# Mutating a nanobody against a Marinomonas HMA domain-containing protein

The target is an HMA domain-containing protein from Marinomonas, possibly a single domain of the full protein. Its binding site is mostly helical, a hydrophobic patch bordered by acidic residues.

Target sequence: MNLAFCHTVRLKFKQISSVDESLVMACLGQLEYVDRIHFESKKSIISFRYDASQLELDIVIDVLDALGIRLYRDSYWWRCKLAFVYYLERNIRSNARHVPHCCGKPPNGLRR

Starting nanobody (VHH) sequence: EVQLVESGGGLVQAGGSLRLSCVASGITTPMYLSAWYRQPPGNERDWVATIVGTRTNYADSVKGRFTVSRDNAKNTLYLQMNSLEPEDTATYYCWDQPDRIWGQGTLVTVSS

A model of the two together, with the target as the first chain:
């Protein structure tokens, strides 16, 4: 795990209390490149650090979804925060590769 | 190549039972975090049930009626569906964490 490419995220989820926290810790603990997992159960927030050069945030989100813990997207603030996390992930991954794309331009999504 | 193949779907009357199977081929590690999802016609894919090691978790809508199990010697995930209701009509998919892939699905139709 390369600390230069790690970032810490704090994300809100819909139904944390429906799943045993020890089970979630066991599942996330089997993922390489994820550590410092913390639950704020009253706020339905899960925080963790991951190496964005080796692991996509979507992998962590998919594991949680498969446990029945769906990502909260209902408010504008949390959607904007999520978009910022993906933006940082993309930048970290681009820096880790050392291979330029589109002459140094950031990736252009369909809606951009 | 890793493949997930669901089977066991069909037409069943309300109150009936069905057992779905999901056979994984080409995997290099035993299944650990596996899940069933379903997609009702015209709707998004919803989480149904999960097995992690020997522990299980269920969506509220199926709790007490559905049972997930796994046979790692056969690399097969099972979903026993009892007391079926017309609202259970959907295409059922299995999902497995190590490869994060989906099968093609098996259609379950519950008639009233």
């Amino acid at each position: 795990m390369n600390l230069a490419f790690c970032h810490t995220v704090r994300l809100k989820f819909k139904q944390i209390s429906s799943v045993d926290e020890s089970l979630v810790m066991a599942c996330l603990g089997q993922l390489e490149y994820v550590d410092r997992i913390h639950f704020e159960s009253k706020k339905s927030i899960i925080s963790f650090r991951y190496d964005a050069s080796q692991l996509e945030l979507d992998i962590v989100i998919d594991v949680l979804d498969a446990l029945g813990i769906r990502l909260y997207r209902d408010s504008y603030w949390w959607r904007c925060k999520l978009a910022f996390v993906y933006y940082l992930e993309r930048n970290i991954r681009s820096n880790a590769r050392h291979v330029p794309h589109c002459c140094g331009k950031p990736p252009n999504g369909l809606r951009r | 190549e890793v493949q997930l193949v669901e089977s066991g779907g069909g037409l069943v009357q309300a109150g009936g039972s069905l057992r779905l199977s999901c056979v994984a081929s080409g995997i290099t590690t035993p299944m650990y975090l596996s899940a069933w999802y379903r997609q009702p016609p015209g709707n998004e894919r919803d989480w149904v049930a999960t097995i992690v090691g020997t522990r299980t978790n269920y969506a509220d809508s199926v709790k007490g009626r559905f049972t997930v199990s796994r046979d790692n010697a056969k690399n097969t995930l099972y979903l026993q569906m009892n007391s079926l209701e017309p609202e259970d009509t959907a295409t059922y998919y299995c999902w497995d964490q190590p490869d994060r892939i989906w099968g093609q699905g098996t259609l379950v139709t519950v008639s009233s």

Every structure and outcome here is a computed prediction, with no measurement behind it. Numbering runs sequentially along each chain, without an antibody scheme.

The starting interface centres on target Ala66, whose backbone hydrogen-bonds to binder Tyr37, Trp47 and Thr50. At the edges, binder Arg55 and Arg100 form salt bridges with target Asp20 and Asp62, respectively. Each step applies script-chosen mutations to the incumbent, the best binder so far.

## Step 1: Leu33Arg/Ala35Asp/Arg55Asp

Charges replace Leu33 and Ala35 in CDR1, which rest on target Leu67 and Ala66. In CDR2, aspartate replaces Arg55, which pairs with target Asp20 and lies against Leu23.

Predicted binding with these mutations worsens sharply, and the incumbent stays. No reliable complex emerges. Burying charges against a hydrophobic patch is a likely cost, though the three effects cannot be separated.

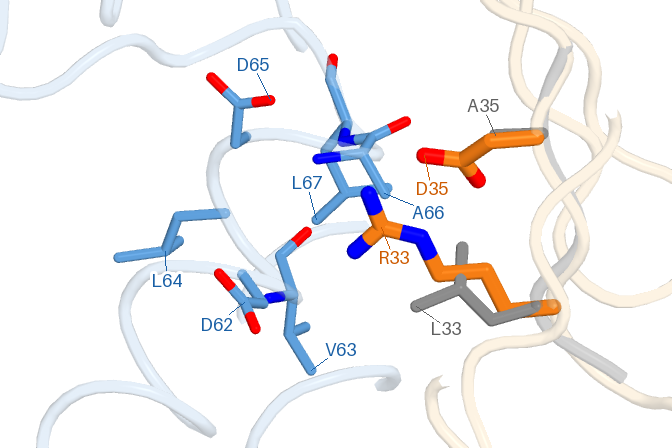
Leu33Arg/Ala35Asp overlaid on the incumbent's pose near target Ala66 and Leu67, with old side chains gray, new ones orange and target residues blue. The close-ups each come from a single predicted structure, whose polar contacts are dashed; some don't hold up in repeat predictions, and the text doesn't count them.

## Step 2: Tyr32Trp/Leu33Ile/Gln97Gly

Tyr32, against target Gln30, gets a larger ring, and Leu33, on target Leu67, becomes isoleucine. Gln97 in CDR3 gives up the side chain that meets target Val63.

The predicted binding outcome, compared with the incumbent, is a loss. Trp32 reaches target Cys27, Gln30, Leu31 and Val63, but Ile33 only grazes the surface, Gly97 has no stable contact, and binder Ala35 comes off target Ala66. More contact at the rim apparently fails to repay looser central packing.

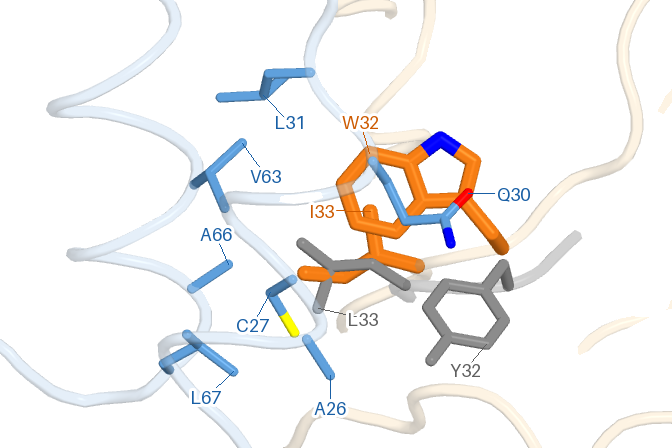
Tyr32Trp/Leu33Ile with target Cys27, Gln30, Leu31, Val63 and Leu67.

## Step 3: Tyr32Ser/Arg55Ile/Trp95Lys

Serine replaces the ring on target Gln30, and isoleucine replaces the arginine beside target Asp20 and Leu23. Lysine replaces CDR3's Trp95, which covers target Asp62 and Ala66.

Computed for this trio: much weaker binding to the target. The binder cannot be placed with confidence, perhaps because two aromatic contacts and a salt bridge go at once.

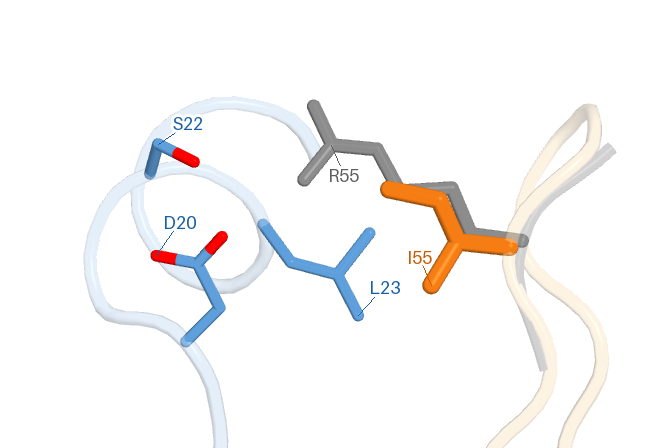
Arg55Ile overlaid on the incumbent's pose beside target Asp20, Ser22 and Leu23.

## Step 4: Thr50Glu

Glutamate replaces CDR2's Thr50, which hydrogen-bonds to the target's Ala66 backbone and nestles against Ala66 and Leu67.

What Thr50Glu does to predicted binding, relative to the incumbent, is reduce it greatly. No dependable pose remains. Glutamate is longer, charged and lacks threonine's hydroxyl donor, so it probably suits neither the backbone nor the hydrophobic surroundings.

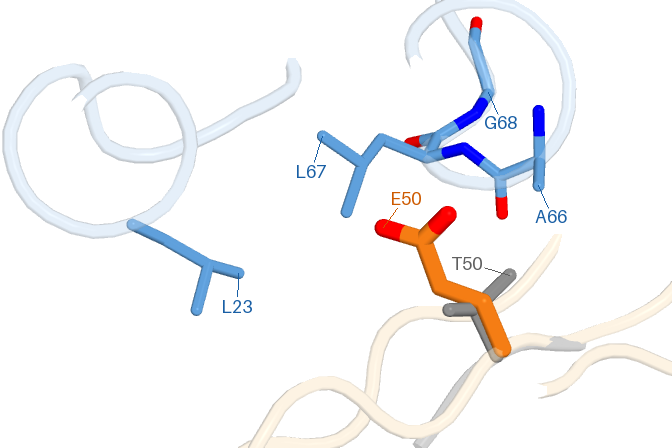
Thr50Glu overlaid on the incumbent's pose near target Ala66, Leu67 and Gly68.

## Step 5: Arg55Lys

Lysine keeps the positive charge of Arg55, the partner of target Asp20 and Leu23.

Modelled binding with Arg55Lys holds, and the incumbent is kept. Lys55 still leans on target Leu23, but the Asp20 salt bridge disappears, as does the one between binder Arg100 and target Asp62. This suggests that neither bridge is essential here.

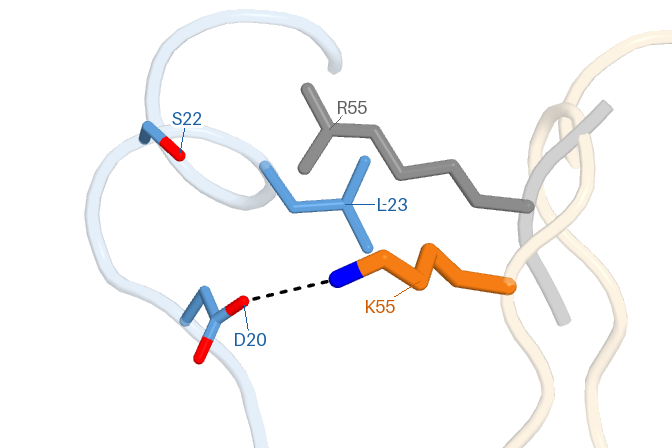
Arg55Lys beside target Asp20, Ser22 and Leu23.

## Step 6: Leu33Tyr/Thr50Leu/Trp95Ser

Leu33, on target Leu67, becomes aromatic. Thr50 loses the hydroxyl it offers to target Ala66, and Trp95, over target Asp62 and Ala66, shrinks to serine.

The computed binding outcome, against the incumbent, is a large loss. There is no trustworthy complex to inspect, but crowding at binder positions 33 and 50 and a gap at 95 could all contribute.

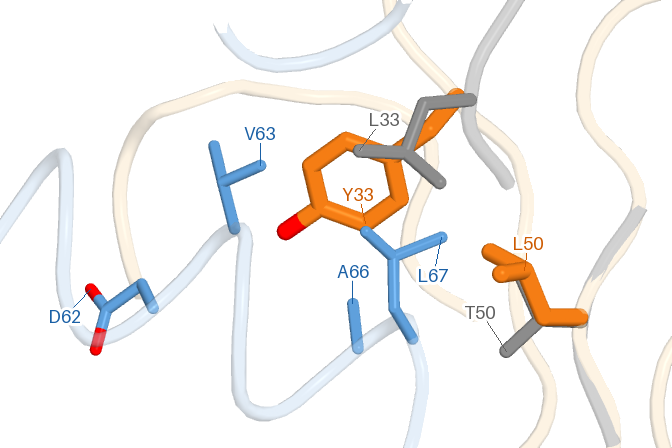
Leu33Tyr/Thr50Leu overlaid on the incumbent's pose near target Val63, Ala66 and Leu67.

## Step 7: Ala35Ile

A bulky, branched side chain replaces the Ala35 methyl group that meets target Ala66.

Computed for Ala35Ile: far weaker binding to the target. The variant finds no convincing pose. Both residues are hydrophobic, so size is the likely problem, with isoleucine holding the target helix away from its hydrogen-bond partners.

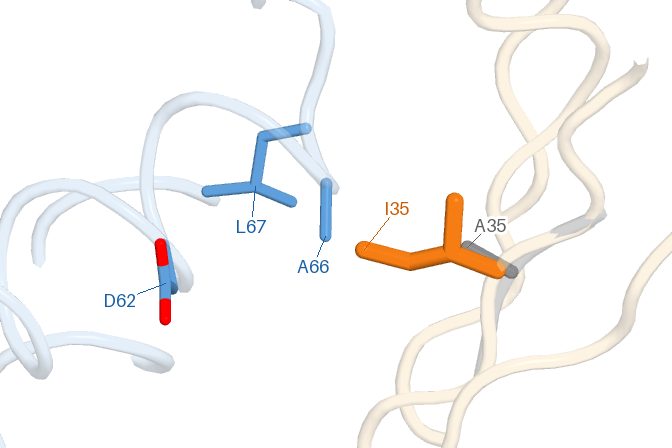
Ala35Ile overlaid on the incumbent's pose near target Asp62, Ala66 and Leu67.

## Step 8: Ser34Gln/Val52Ala/Arg55Glu

Ser34, with no lasting target contact, becomes glutamine. CDR2's Val52, on target Leu23 and Cys27, shrinks, and Arg55 reverses its charge next to target Asp20.

What this variant does to predicted binding is essentially nothing, so the incumbent stays. Ala52 only brushes valine's partners, Glu55 still rests on target Leu23, and binder Tyr32 gains target Cys27. The Asp20 bridge again looks dispensable, although opposing effects could be cancelling.

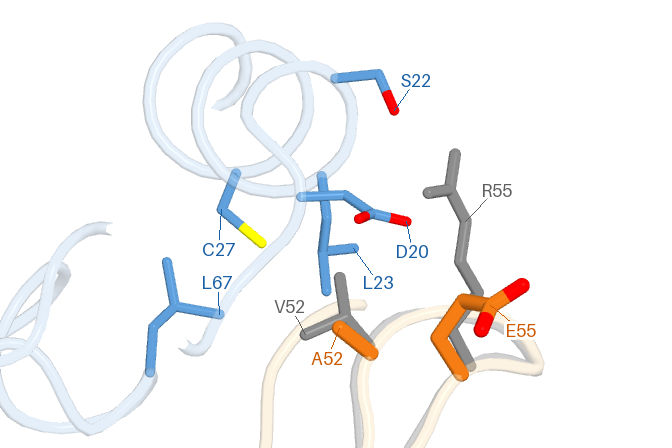
Arg55Glu/Val52Ala with target Asp20, Leu23 and Cys27.

## Step 9: Thr50Ala/Val52Gly/Asn57Tyr

Alanine and tyrosine replace Thr50 and Asn57 in CDR2, which hydrogen-bond to the target backbone at Ala66 and Leu67. Glycine replaces the valine on target Leu23 and Cys27.

Predicted binding with these mutations worsens. The pose is uncertain. Losing the Thr50 hydroxyl is one plausible cause, and extra flexibility from glycine is another.

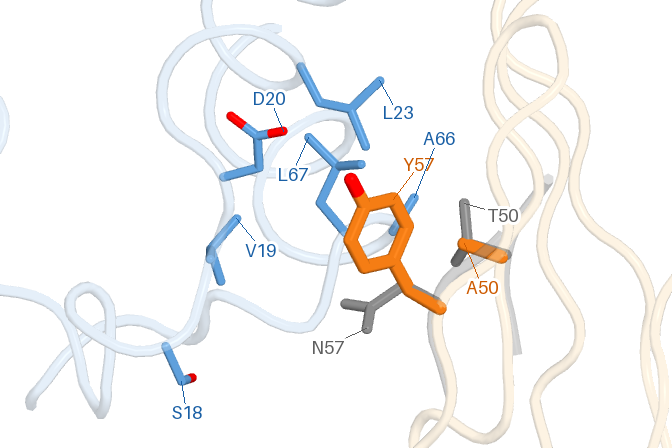
Asn57Tyr/Thr50Ala with target Ser18, Leu23, Ala66 and Leu67.

## Step 10: Tyr32Phe/Val52Ile/Arg55Ser

Tyr32, on target Gln30, loses its hydroxyl, and Val52, on target Leu23 and Cys27, grows by a carbon. Serine replaces the arginine reaching target Asp20 and Leu23.

The modelled binding outcome, with the incumbent as the point of comparison, is a loss. The binder docks differently: Phe32 meets target Gln30 and Leu31, Ile52 meets target Cys27, Val63 and Leu67, and Ser55 skims target Cys27 and Gln30. Neither mutated CDR2 residue now covers target Leu23, which may explain the decline.

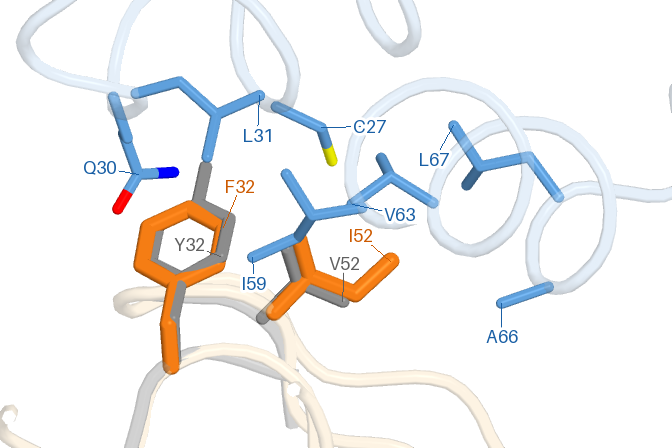
Val52Ile/Tyr32Phe near target Cys27, Gln30, Leu31 and Leu67, with the old binder overlaid on the new pose.

## Step 11: Val52Ala

Val52, against target Leu23 and Cys27, is trimmed to alanine, this time alone.

Computed for Val52Ala: tighter binding to the target. The variant becomes the incumbent. Ala52 touches both residues only lightly, while binder Leu33 gains target Cys27. A smaller side chain may let its neighbours settle better, a benefit that the other mutations in step 8 apparently offset.

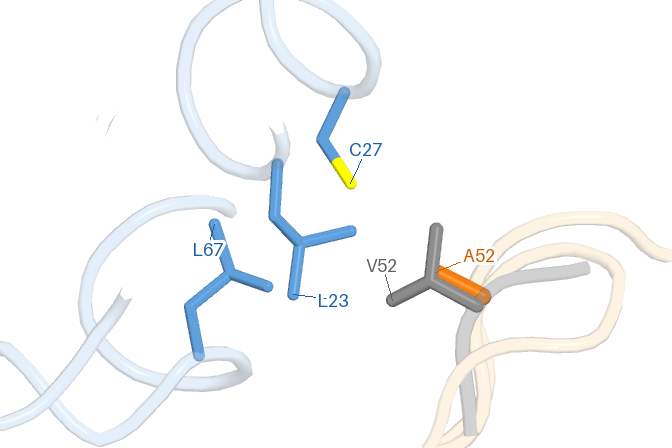
Val52Ala with target Leu23, Cys27 and Leu67.

## Step 12: Asn57Ala/Tyr58Ala/Gln97Glu

Alanines replace Asn57, now only grazing target Ser18, Val19 and Leu67, and Tyr58, which has no stable target contact. Gln97, on target Val63, becomes acidic.

What this variant does to predicted binding is improve it, and all three mutations carry forward. Ala57 brushes target Leu23, and Glu97 brushes target Leu31, Ile59 and Val63. Binder Leu33 and Thr50 lose their packing against target Cys27 and Leu67, respectively. These contacts do not explain the gain.

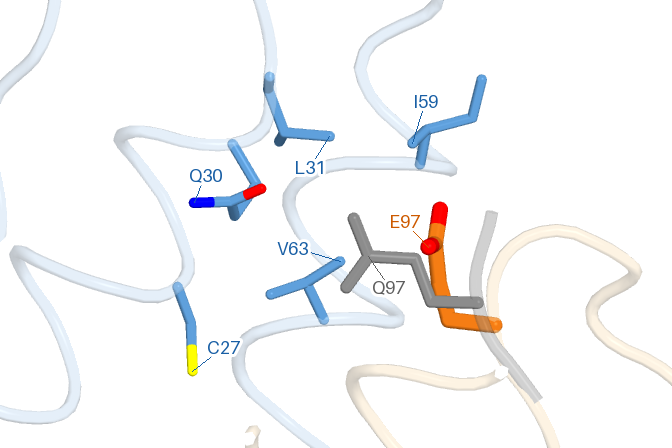
Gln97Glu with target Leu31, Ile59 and Val63.

## Step 13: Leu33Gly/Thr56Phe/Trp95Tyr

Leu33, now on target Val63, loses its side chain. Thr56, at the edge of target Leu23, becomes aromatic, and Trp95, over target Asp62 and Ala66, takes a smaller ring.

Modelled binding with this set worsens severely, leaving no well-defined complex. A cavity at binder position 33 is a reasonable suspect, though that mutation is not tested alone.

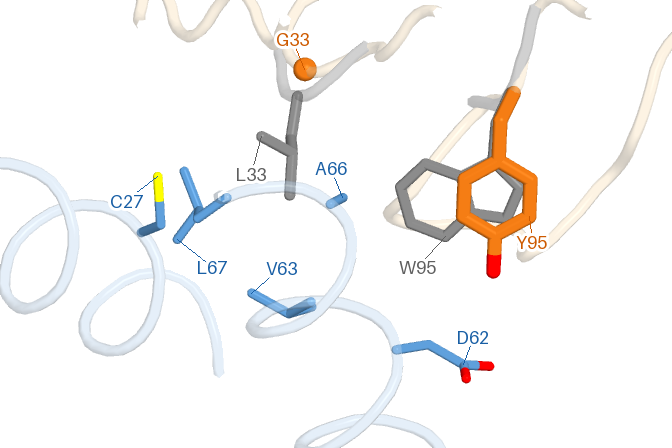
Leu33Gly/Trp95Tyr overlaid on the incumbent's pose near target Asp62, Val63 and Ala66.

## Step 14: Gly53Asp/Pro98Glu/Asp99Asn

Gly53 in CDR2 and Pro98 in CDR3 become acidic, while Asp99 becomes neutral. None of the old residues consistently touches the target.

The predicted binding outcome, against the incumbent, is a gain, and all three mutations are kept. The new residues also lack stable target contacts. However, binder Glu97 and Arg100 now press against target Asp62, while binder Trp95 loses its packing on target Asp62 and Ala66. The effect seems indirect, perhaps a reshaping of CDR3, and cannot be assigned to one mutation.

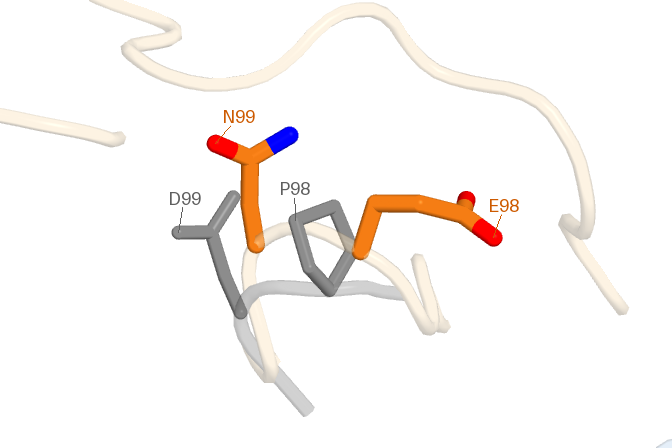
Pro98Glu/Asp99Asn, with no target residue near enough to draw.

## Step 15: Thr29Ser

Thr29 in CDR1, which has no persistent target contact, loses a methyl group.

Computed for Thr29Ser: essentially unaltered binding to the target. The incumbent stays. Ser29 makes no lasting contact either, consistent with a mild change outside the interface.

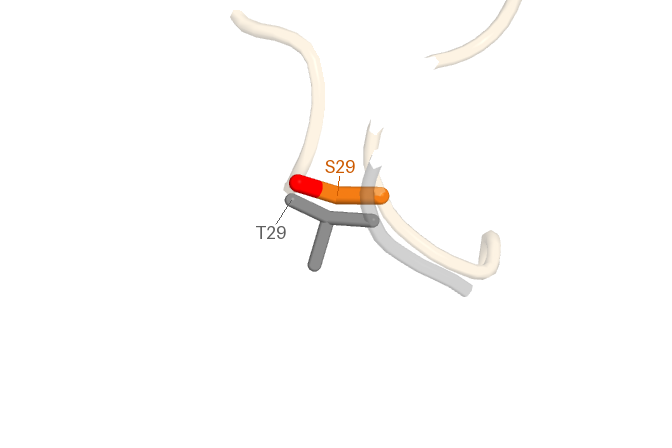
Thr29Ser, with no target residue within drawing range.

## Step 16: Thr29Glu/Ala57Arg/Glu97Ser

The non-contacting Thr29 becomes acidic, and Ala57, brushing target Leu23, becomes arginine. Glu97, against target Asp62 and Val63, shortens to serine.

What this variant does to modelled binding, relative to the incumbent, is reduce it. Arg57 hydrogen-bonds to the target backbone at Ser18 and Leu67 and lies on Leu23, and binder Trp95 regains its packing. Glu29 stays out of contact, and Ser97 only grazes target Val63. Binder Tyr37 loses its packing and backbone hydrogen bond with target Asp65, and binder Arg45 loses its bond to target Arg70. The new contacts may come at the expense of more valuable framework and CDR3 ones.

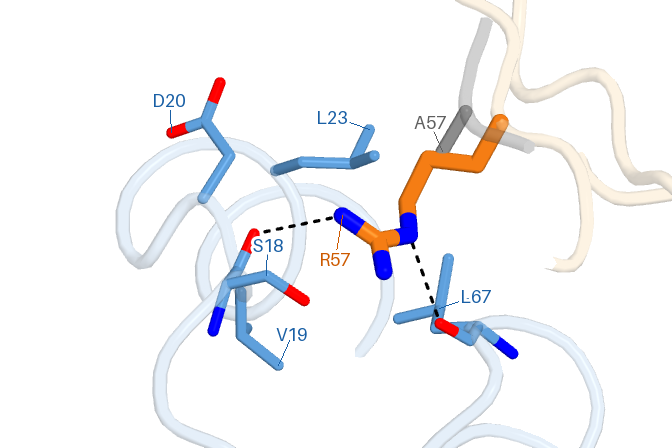
Ala57Arg with target Ser18, Leu23 and Leu67.

## Step 17: Ala35Ser/Arg55Thr/Thr56Met

Ala35, now lightly touching target Ala66, gains a hydroxyl. Threonine replaces Arg55, which engages target Asp20, Ser22 and Leu23, and methionine replaces Thr56, which skims target Leu23.

Predicted binding with these mutations worsens greatly, and no reliable pose is found. A buried hydroxyl at binder position 35 or the shorter reach at 55 could be responsible.

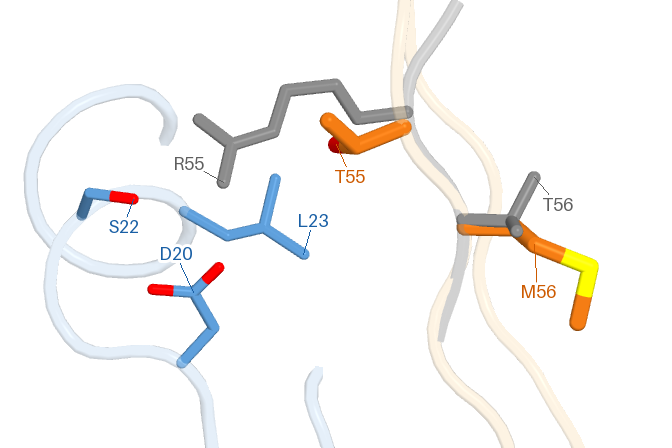
Arg55Thr/Thr56Met overlaid on the incumbent's pose beside target Asp20, Ser22 and Leu23.

## Step 18: Ala35Gln/Ala52Gly/Arg55Tyr

Glutamine replaces Ala35 beside target Ala66, and glycine replaces Ala52, which brushes target Leu23 and Cys27. Tyrosine takes Arg55's place against target Asp20, Ser22 and Leu23.

The computed binding outcome, compared with the incumbent, is a heavy loss. The complex is too uncertain to read. Crowding at binder position 35 would fit the Ala35Ile result, though the other mutations may add to it.

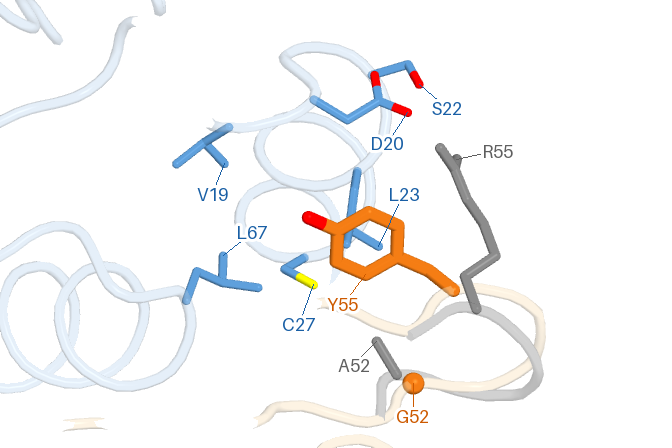
Arg55Tyr/Ala52Gly overlaid on the incumbent's pose near target Asp20, Ser22, Leu23 and Cys27.

## Step 19: Ala35Asp/Thr50Tyr/Ala52Trp

Ala35, beside target Ala66, becomes acidic. Large rings replace Thr50, which bonds to that residue's backbone, and Ala52, which grazes target Leu23 and Cys27.

Computed for this combination: much weaker binding to the target. No credible pose results, probably because three compact side chains all grow where the target helices approach closely.

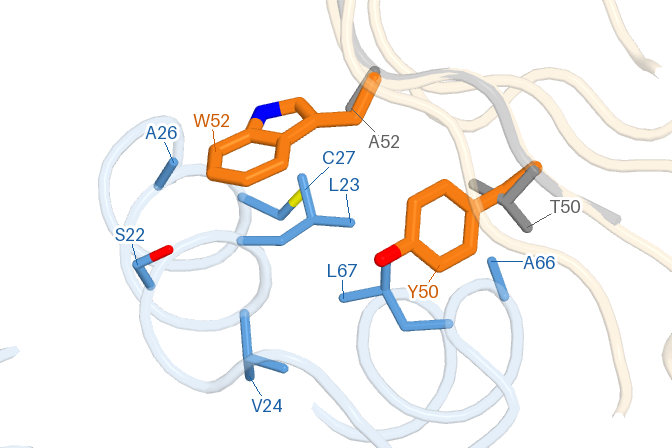
Ala52Trp/Thr50Tyr overlaid on the incumbent's pose near target Leu23, Cys27, Ala66 and Leu67.

## Final design: Val52Ala/Gly53Asp/Asn57Ala/Tyr58Ala/Gln97Glu/Pro98Glu/Asp99Asn

The best design combines steps 11, 12 and 14. It is predicted to bind far better than the starting nanobody, with a confidently modelled interface.

Final sequence: EVQLVESGGGLVQAGGSLRLSCVASGITTPMYLSAWYRQPPGNERDWVATIADTRTAAADSVKGRFTVSRDNAKNTLYLQMNSLEPEDTATYYCWDEENRIWGQGTLVTVSS

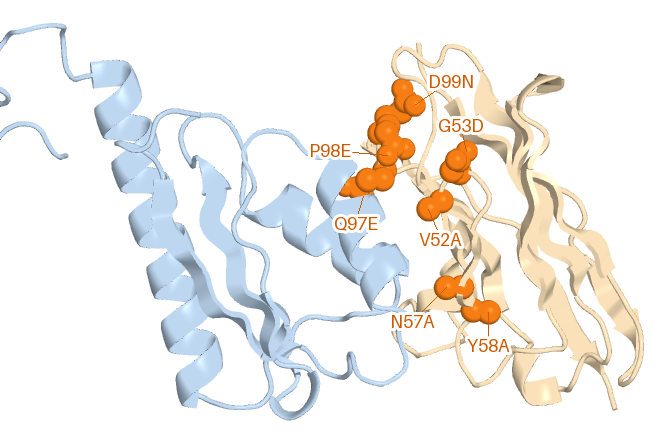
The whole final complex, with the target pale blue, the binder pale orange and side chains that differ from the start as orange spheres.

## What this target wants from a binder

The predictions favor a close fit around target Asp65 to Gly68. Binder Tyr37, Trp47 and Thr50 hydrogen-bond to the backbone there and pack against it, while binder Arg45 and Asp46 hold target Arg70 through a backbone hydrogen bond and a salt bridge. The four framework residues are never mutated, so their importance is inferred from contacts alone.

Nearby, the predictions favor compact binder side chains: alanine at 35, threonine at 50 and alanine at 52. Binder Leu33 supplies aliphatic packing against target Cys27, Val63 and Ala66, and Tyr32 lays a ring over target Cys27 and Gln30.

At the rim, a long, flexible side chain at binder position 55 that reaches target Leu23 seems to matter more than its salt bridge. Binder Glu97 and Arg100 together cover target Ile59, Asp62 and Val63. Loop residues without direct contacts can also improve predicted binding.

The predictions argue against bulk at binder position 35 and glutamate at 50, and every other replacement at those positions also belongs to a losing variant. Replacing Leu33 or putting a short side chain at 55 looks risky too, on evidence from combined mutations only. Extra contacts at the edge seem a poor trade when they loosen the fit around target Asp65 and Ala66.